The target is a cell division protein from Bacillus, and the binder is a nanobody, numbered sequentially along its chain.

Target sequence: MRQLTDVINQILEISTNEELNSELKQIKSDASFTSPELMHMRWDSTHDLLLDHTPNPINNEMVKIFSVFSTKSENEIRESFTEV

Starting nanobody: QVQLQESGGGLVQAGGSLTLSCAVSGLTSSTSGVGWFRQAPGKEREFVAAITRRGGSTYYTDSVKGRFTISRDNAKNTVFLQMNSLKPEDTAVYYCAATRRRALFNPELEGKYHYWGQGTQVTVSS

Here is the predicted structure of the unmutated complex.
């Protein structure tokens, strides 16, 4: 079972975005001792945060970050953001 | 600045239903995570329910689970609290609150919310 804090650590190894990284570190510090019900909200809120920091068109860094976050391939991520 | 306006409060008999609304206005670029809190006379304000900015997740305090439903309408920038099976213990002033942060992780903590409405009274008669 994947833990949100472990995923955030992986993202922090990729991301060069200082604002996003500051927010992710705060999420990590807040995530301790979370009930299963609250954890679902934390995953959803983290997804919203990543979307807020995603340029249009999506850049390579964010493609890697979403691939880690969702366990989808980078190709799948690019397709979900790309026009036909 | 974000502004919050509650509506829909009133007097209702025990077992009844009521829908509260929280209209969110101000910031042109985003909606914030929203929570509902309530304060009964002589008591500390307590968390009721929260919803994430895009509405993907909800969270409720145990005493309202199964009776209350939080939802939002993206087109109207409005968050709703549907309250069913109301009890006299639900009598309180209900406040909506929004965070300026883009992530809502500790929804029960008042300190995470930067914007607050004025409150709307809900009275449940026995």
């Amino acid at each position: 079972m994947r833990q949100l804090t472990d995923v955030i650590n992986q993202i922090l190894e990729i991301s060069t975005n200082e604002e996003l990284n500051s927010e992710l570190k705060q999420i990590k510090s807040d995530a301790s001792f979370t009930s299963p019900e609250l954890m679902h909200m934390r995953w959803d809120s983290t997804h919203d945060l990543l979307l807020d920091h995603t340029p249009n068109p999506i850049n390579n860094e964010m493609v890697k970050i979403f691939s880690v976050f969702s366990t989808k391939s980078e190709n799948e991520i690019r397709e979900s953001f790309t026009e036909v | 600045q974000v502004q919050l306006q509650e509506s829909g409060g009133g007097l209702v008999q025990a077992g009844g239903s009521l829908t509260l609304s929280c209209a969110v206005s101000g910031l042109t670029s985003s909606t914030s995570g929203v929570g509902w809190f309530r304060q009964a006379p002589g008591k500390e304000r307590e968390f009721v329910a929260a919803i994430t900015r895009r509405g993907g997740s909800t969270y409720y305090t145990d005493s309202v689970k199964g009776r209350f439903t939080i939802s939002r309408d993206n087109a109207k920038n409005t968050v709703f609290l549907q309250m069913n099976s109301l009890k006299p213990e639900d009598t309180a002033v209900y406040y909506c609150a929004a965070t300026r942060r883009r992530a809502l992780f500790n929804p029960e903590l008042e300190g995470k919310y930067h914007y607050w409405g004025q409150g709307t009274q809900v009275t449940v008669s026995s």

All structures and outcomes here are computed predictions, with no binding measurements behind them.

Step 1 is F105K in the nanobody's CDR3, where the phenylalanine rests against target I27, R42 and S45. The variant ranks far lower than the starting design. It cannot be placed reliably, perhaps because lysine gives up the ring's nonpolar surface and brings positive charge near target R42.

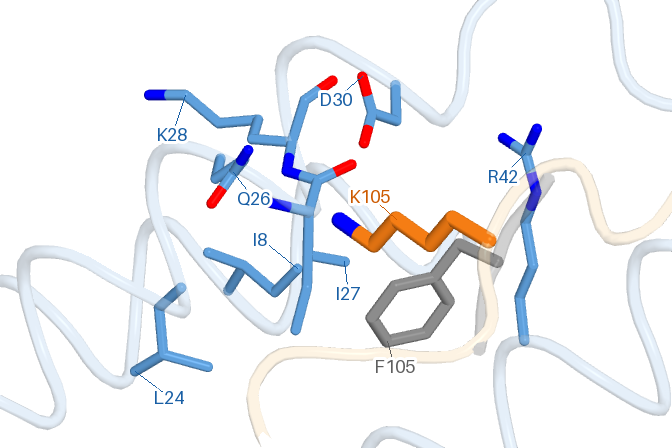
F105K laid onto the earlier pose near target I27, D30 and R42, with the old side chain gray, the new one orange and target residues blue. These views use one predicted model apiece and draw its polar contacts as dashes; a bond that most other predictions lack is treated as absent in the text.

Step 2 pairs G56I and Y59L in CDR2. The glycine's backbone hydrogen-bonds to target D44, and the tyrosine lies across target E37, L38 and M41. The ranking is about level, so neither is kept. Isoleucine trades the hydrogen bond for packing against D44, and leucine retains E37 and M41 but not L38; gains and losses may cancel.

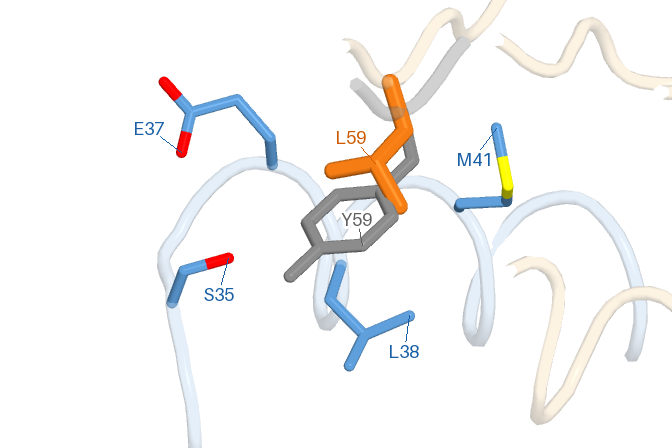
Y59L with target E37, L38 and M41.

Step 3 combines T31I in CDR1 with R100E in CDR3, replacing residues that have no steady hold on the target. The result ties with the running best, which stands. Neither new side chain engages the target, which probably explains the tie.

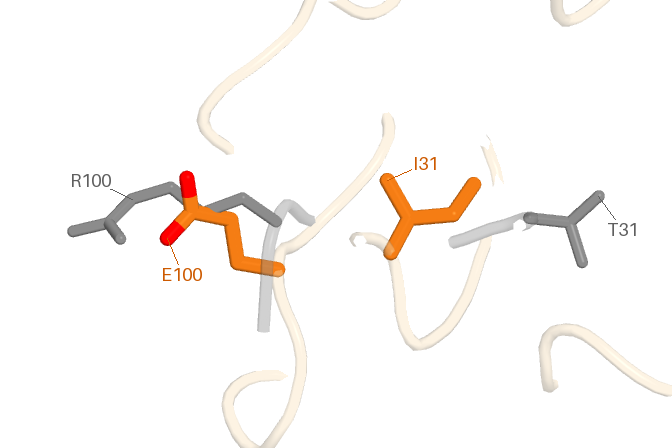
T31I and R100E, with the old binder laid onto the new pose and no target residue close enough to draw.

Step 4, I51F, replaces a CDR2 isoleucine that only grazes target M41. It ranks worse. No dependable pose emerges and the contacts offer no explanation, though the larger ring might disturb the nanobody's own packing.

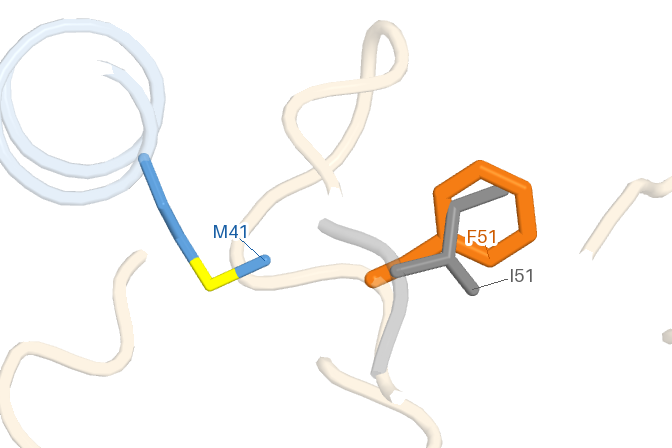
I51F laid onto the earlier pose beside target M41.

Step 5 is N106G, at a CDR3 asparagine that brushes target D30 and R42. This scores below the running best. Its placement is uncertain, possibly because the asparagine helps shape the loop.

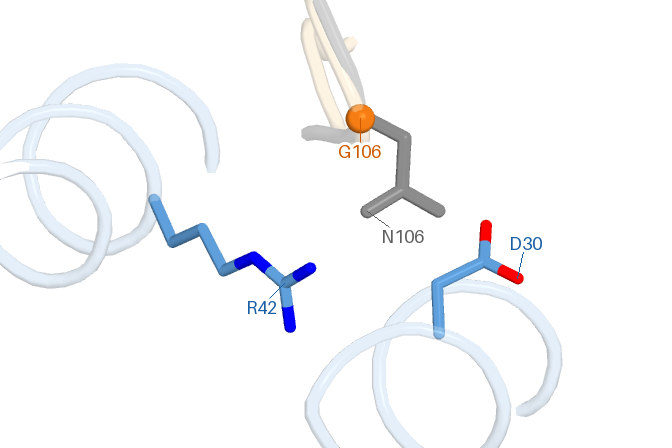
N106G laid onto the earlier pose near target D30 and R42.

Step 6 tries Y59R, changing the tyrosine that covers target E37, L38 and M41. The design ranks lower, and the prediction settles on no clear pose. Given that leucine was tolerated alongside G56I, this patch seems to prefer a nonpolar surface to a charge, despite the nearby glutamate.

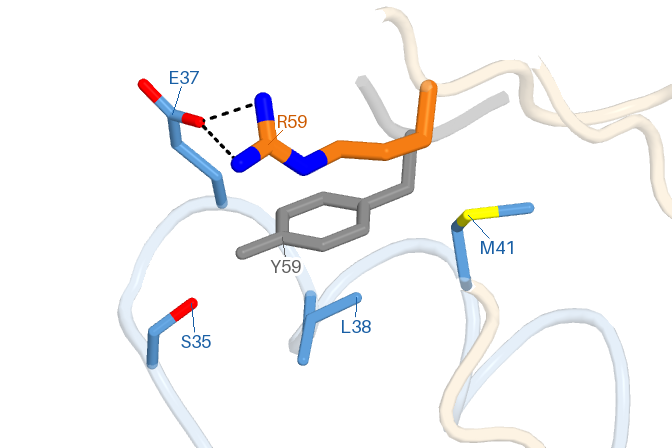
Y59R with target E37, L38 and M41.

Step 7 brings R53K in CDR2 and K112R in CDR3. The original arginine forms a salt bridge with target D52, while the original lysine just reaches target Q26. Together they rank higher and become the running best. Binder K53 keeps the bridge and adds packing against target D48 and D52, plus a backbone hydrogen bond to D48. Binder R112 pairs with target D30. Both suit an acidic surface, but this step cannot divide the credit.

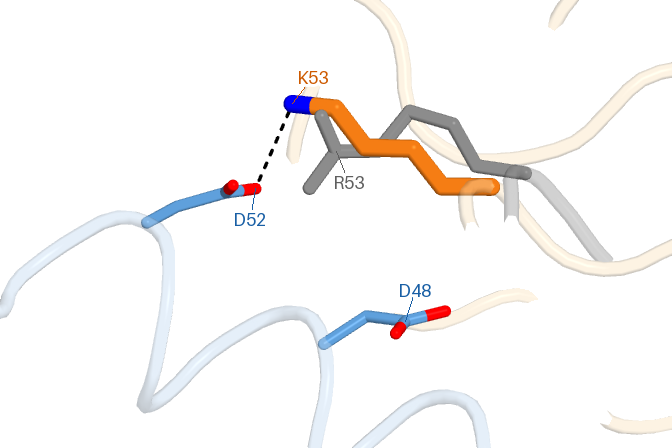
R53K with target D48 and D52.

Step 8 is N106L, where the asparagine now has no consistent target contact. The variant scores far below the running best. Leucine only skims target R42, so contacts do not account for the drop; a role for asparagine in loop shape again seems plausible.

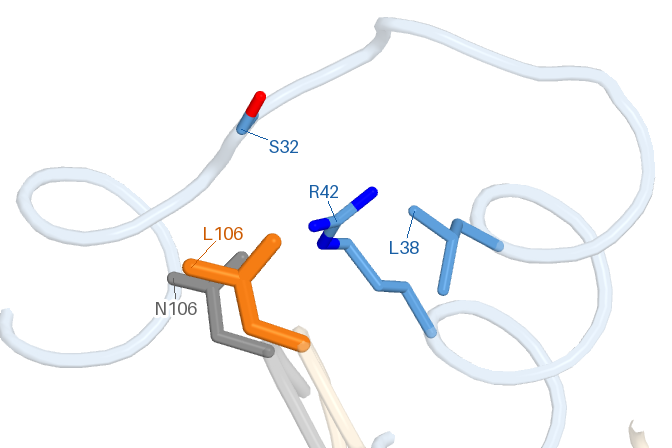
N106L near target S32, L38 and R42.

Step 9, F105E, replaces the ring now lying against target I27, D30 and R42. It ranks worse. Glutamate gains a salt bridge to R42, but loses I27 and sits close to the like charge of D30. With both charges faring poorly, the position appears to prefer an uncharged, hydrophobic side chain.

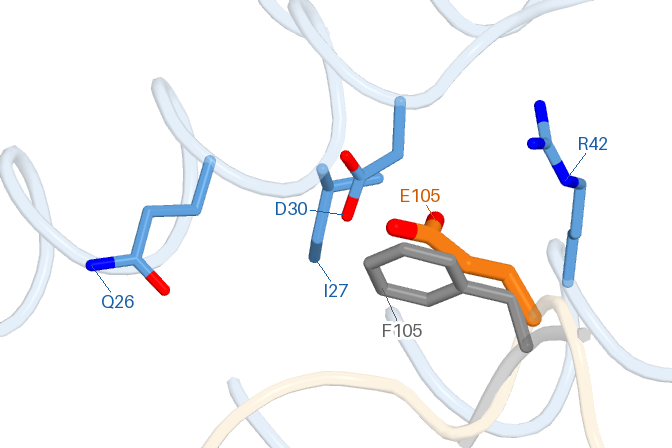
F105E among target I27, D30 and R42.

Step 10 is R54K in CDR2. The arginine forms salt bridges with target D48 and D52 and leans on target L51. The ranking falls far lower, and no trustworthy pose remains. In this version of the interface, the design may rely on arginine's broad charged tip spanning the aspartates.

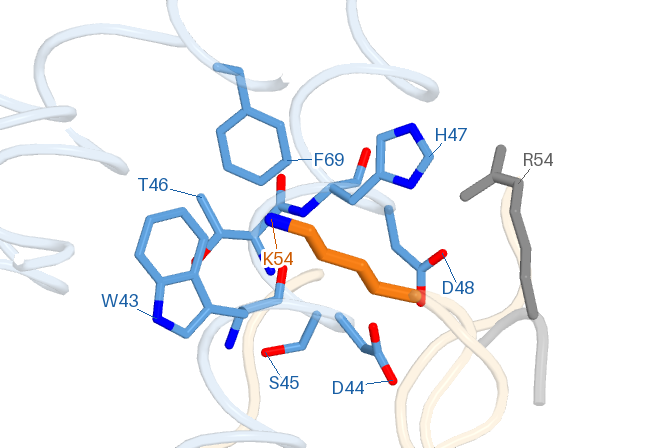
R54K laid onto the earlier pose near target D44, H47 and D48.

Step 11 makes E108L, at a CDR3 glutamate with no lasting target contact. This ranks better and is carried forward. Leucine only lightly meets target L38, but the pose shifts. Binder A50 settles against target M41, and binder R100 and R102 form salt bridges with target E23 and E19 respectively, while binder F105 leaves target I27 and R42. Removing a negative charge near an acidic target may allow this rearrangement.

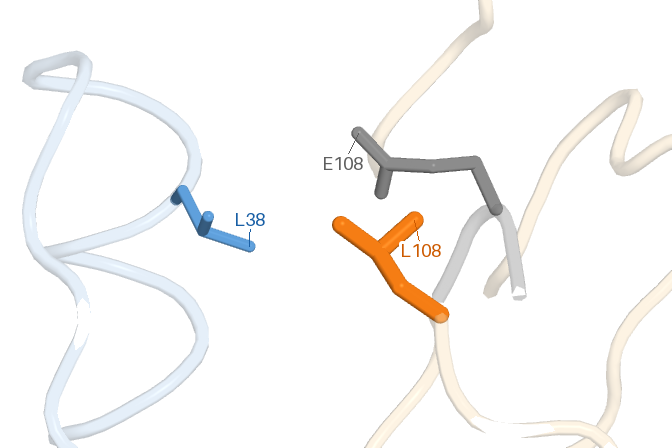
E108L beside target L38.

Step 12 tries R54K on the new running best, where the arginine still bridges target D48 and D52 and contacts L51. This time the ranking is essentially unchanged, and arginine stays. Lysine makes only glancing contact with D48 and L51, but binder R101 gains a salt bridge to D52. That may compensate, suggesting that the need for R54 depends on the surrounding pose.

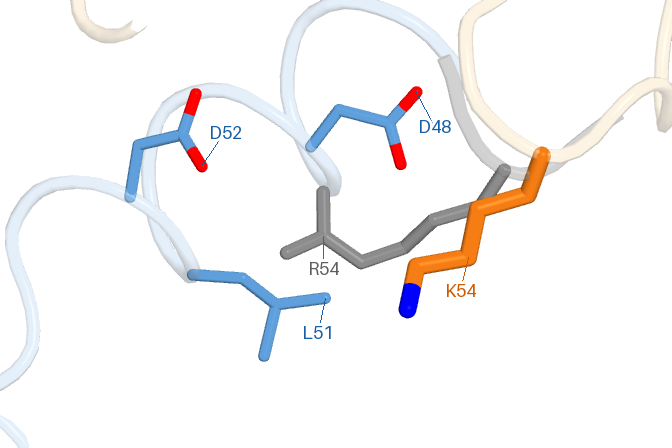
R54K with target D48, L51 and D52.

Step 13, R112K, reverses an earlier mutation. The arginine now has a salt bridge to target E23 and a hydrogen bond to target Q26. The reversal ranks far worse. Lysine holds neither partner, and binder R100 also loses E23. Charge alone appears insufficient here; arginine's reach and extra hydrogen-bond donors probably matter.

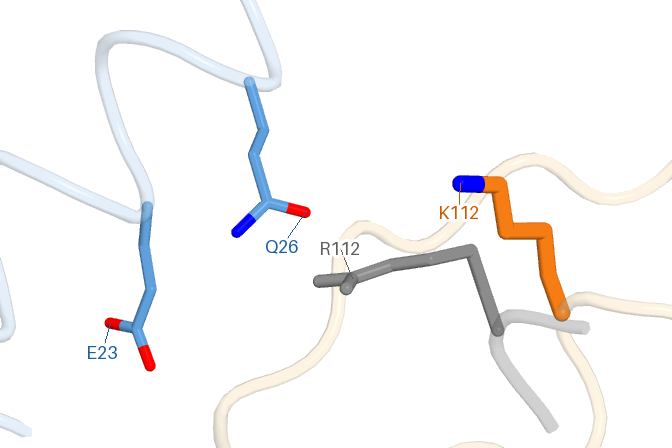
R112K near target E23 and Q26.

Step 14 is R112G, removing the same side chain from target E23 and Q26. It scores far below the running best. Glycine makes no stable contact, the pose moves, and binder R100 and R102 lose their bridges to target E23 and E19. This supports the idea that R112 steadies CDR3 against the acidic helix.

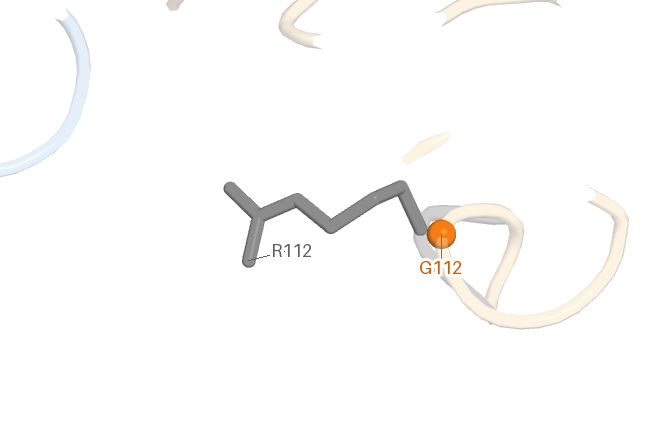
R112G, with the old binder laid onto the new pose and no target residue close enough to draw.

Step 15 joins N106L with G111D in CDR3. The asparagine lightly touches target D30 and R42, and the glycine has no regular partner. The pair ranks lower. Leucine reaches target F33 and aspartate finds nothing, while binder R100 loses its bridge to target E23 and binder R102 loses hydrogen bonds to target D52 and H53. Either mutation could be unsettling the loop.

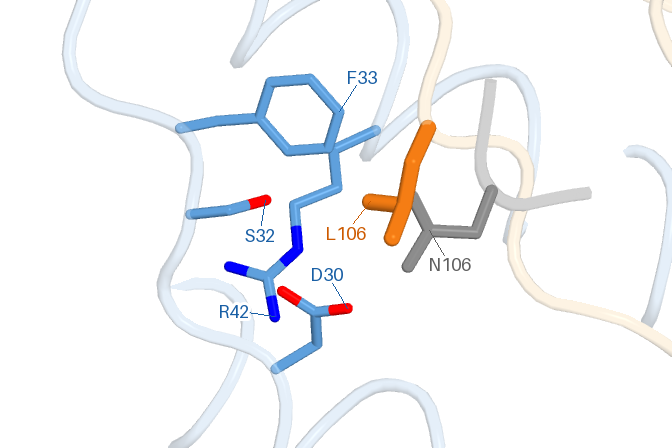
N106L with target D30, F33 and R42.

Step 16 is S57T in CDR2, where serine hydrogen-bonds to target H40 and D44 and sits against target M41. The variant ranks higher and is kept. Threonine still hydrogen-bonds to D44 and packs against H40, M41 and D44, and binder T52 gains a hydrogen bond to D44. The added methyl probably improves the fit while the hydroxyl keeps serving the aspartate.

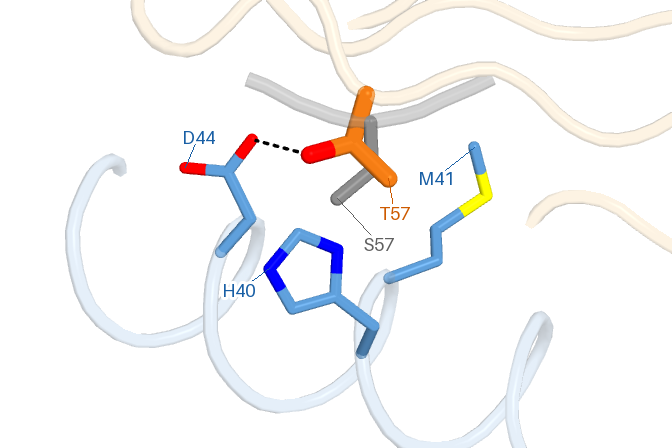
S57T with target H40, M41 and D44.

The overall best carries R53K, S57T, E108L and K112R. It ranks far higher than the starting design, and its interface is predicted with confidence.

Final nanobody: QVQLQESGGGLVQAGGSLTLSCAVSGLTSSTSGVGWFRQAPGKEREFVAAITKRGGTTYYTDSVKGRFTISRDNAKNTVFLQMNSLKPEDTAVYYCAATRRRALFNPLLEGRYHYWGQGTQVTVSS

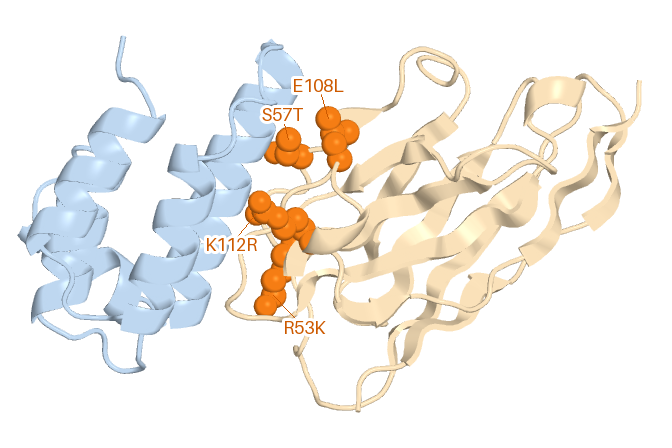
The whole final complex, with the target pale blue, the binder pale orange and side chains that differ from the start as orange spheres.

The predictions favor positive charge along the target's acidic helices. Binder K53, R54 and R101 address target D48 and D52, while binder R100 and R102 pair with target E23 and E19 respectively. Binder position 112, hydrogen-bonded to target Q26 in the final model, strongly prefers arginine. Arginine is also the safer choice at 54, where lysine is tolerated in only one setting.

Around target F33, L38 and M41, the models favor uncharged, largely nonpolar side chains, supplied by binder A50, Y59, F105, P107 and L108. Target D44 is well served by the small hydroxyl-bearing side chains of binder T52 and T57. Binder position 106 does best as asparagine, which ends up hydrogen-bonded to target D30.

The predictions argue against a charge at binder 105, arginine at 59, glutamate at 108, phenylalanine at 51, glycine or leucine at 106, and lysine or glycine at 112.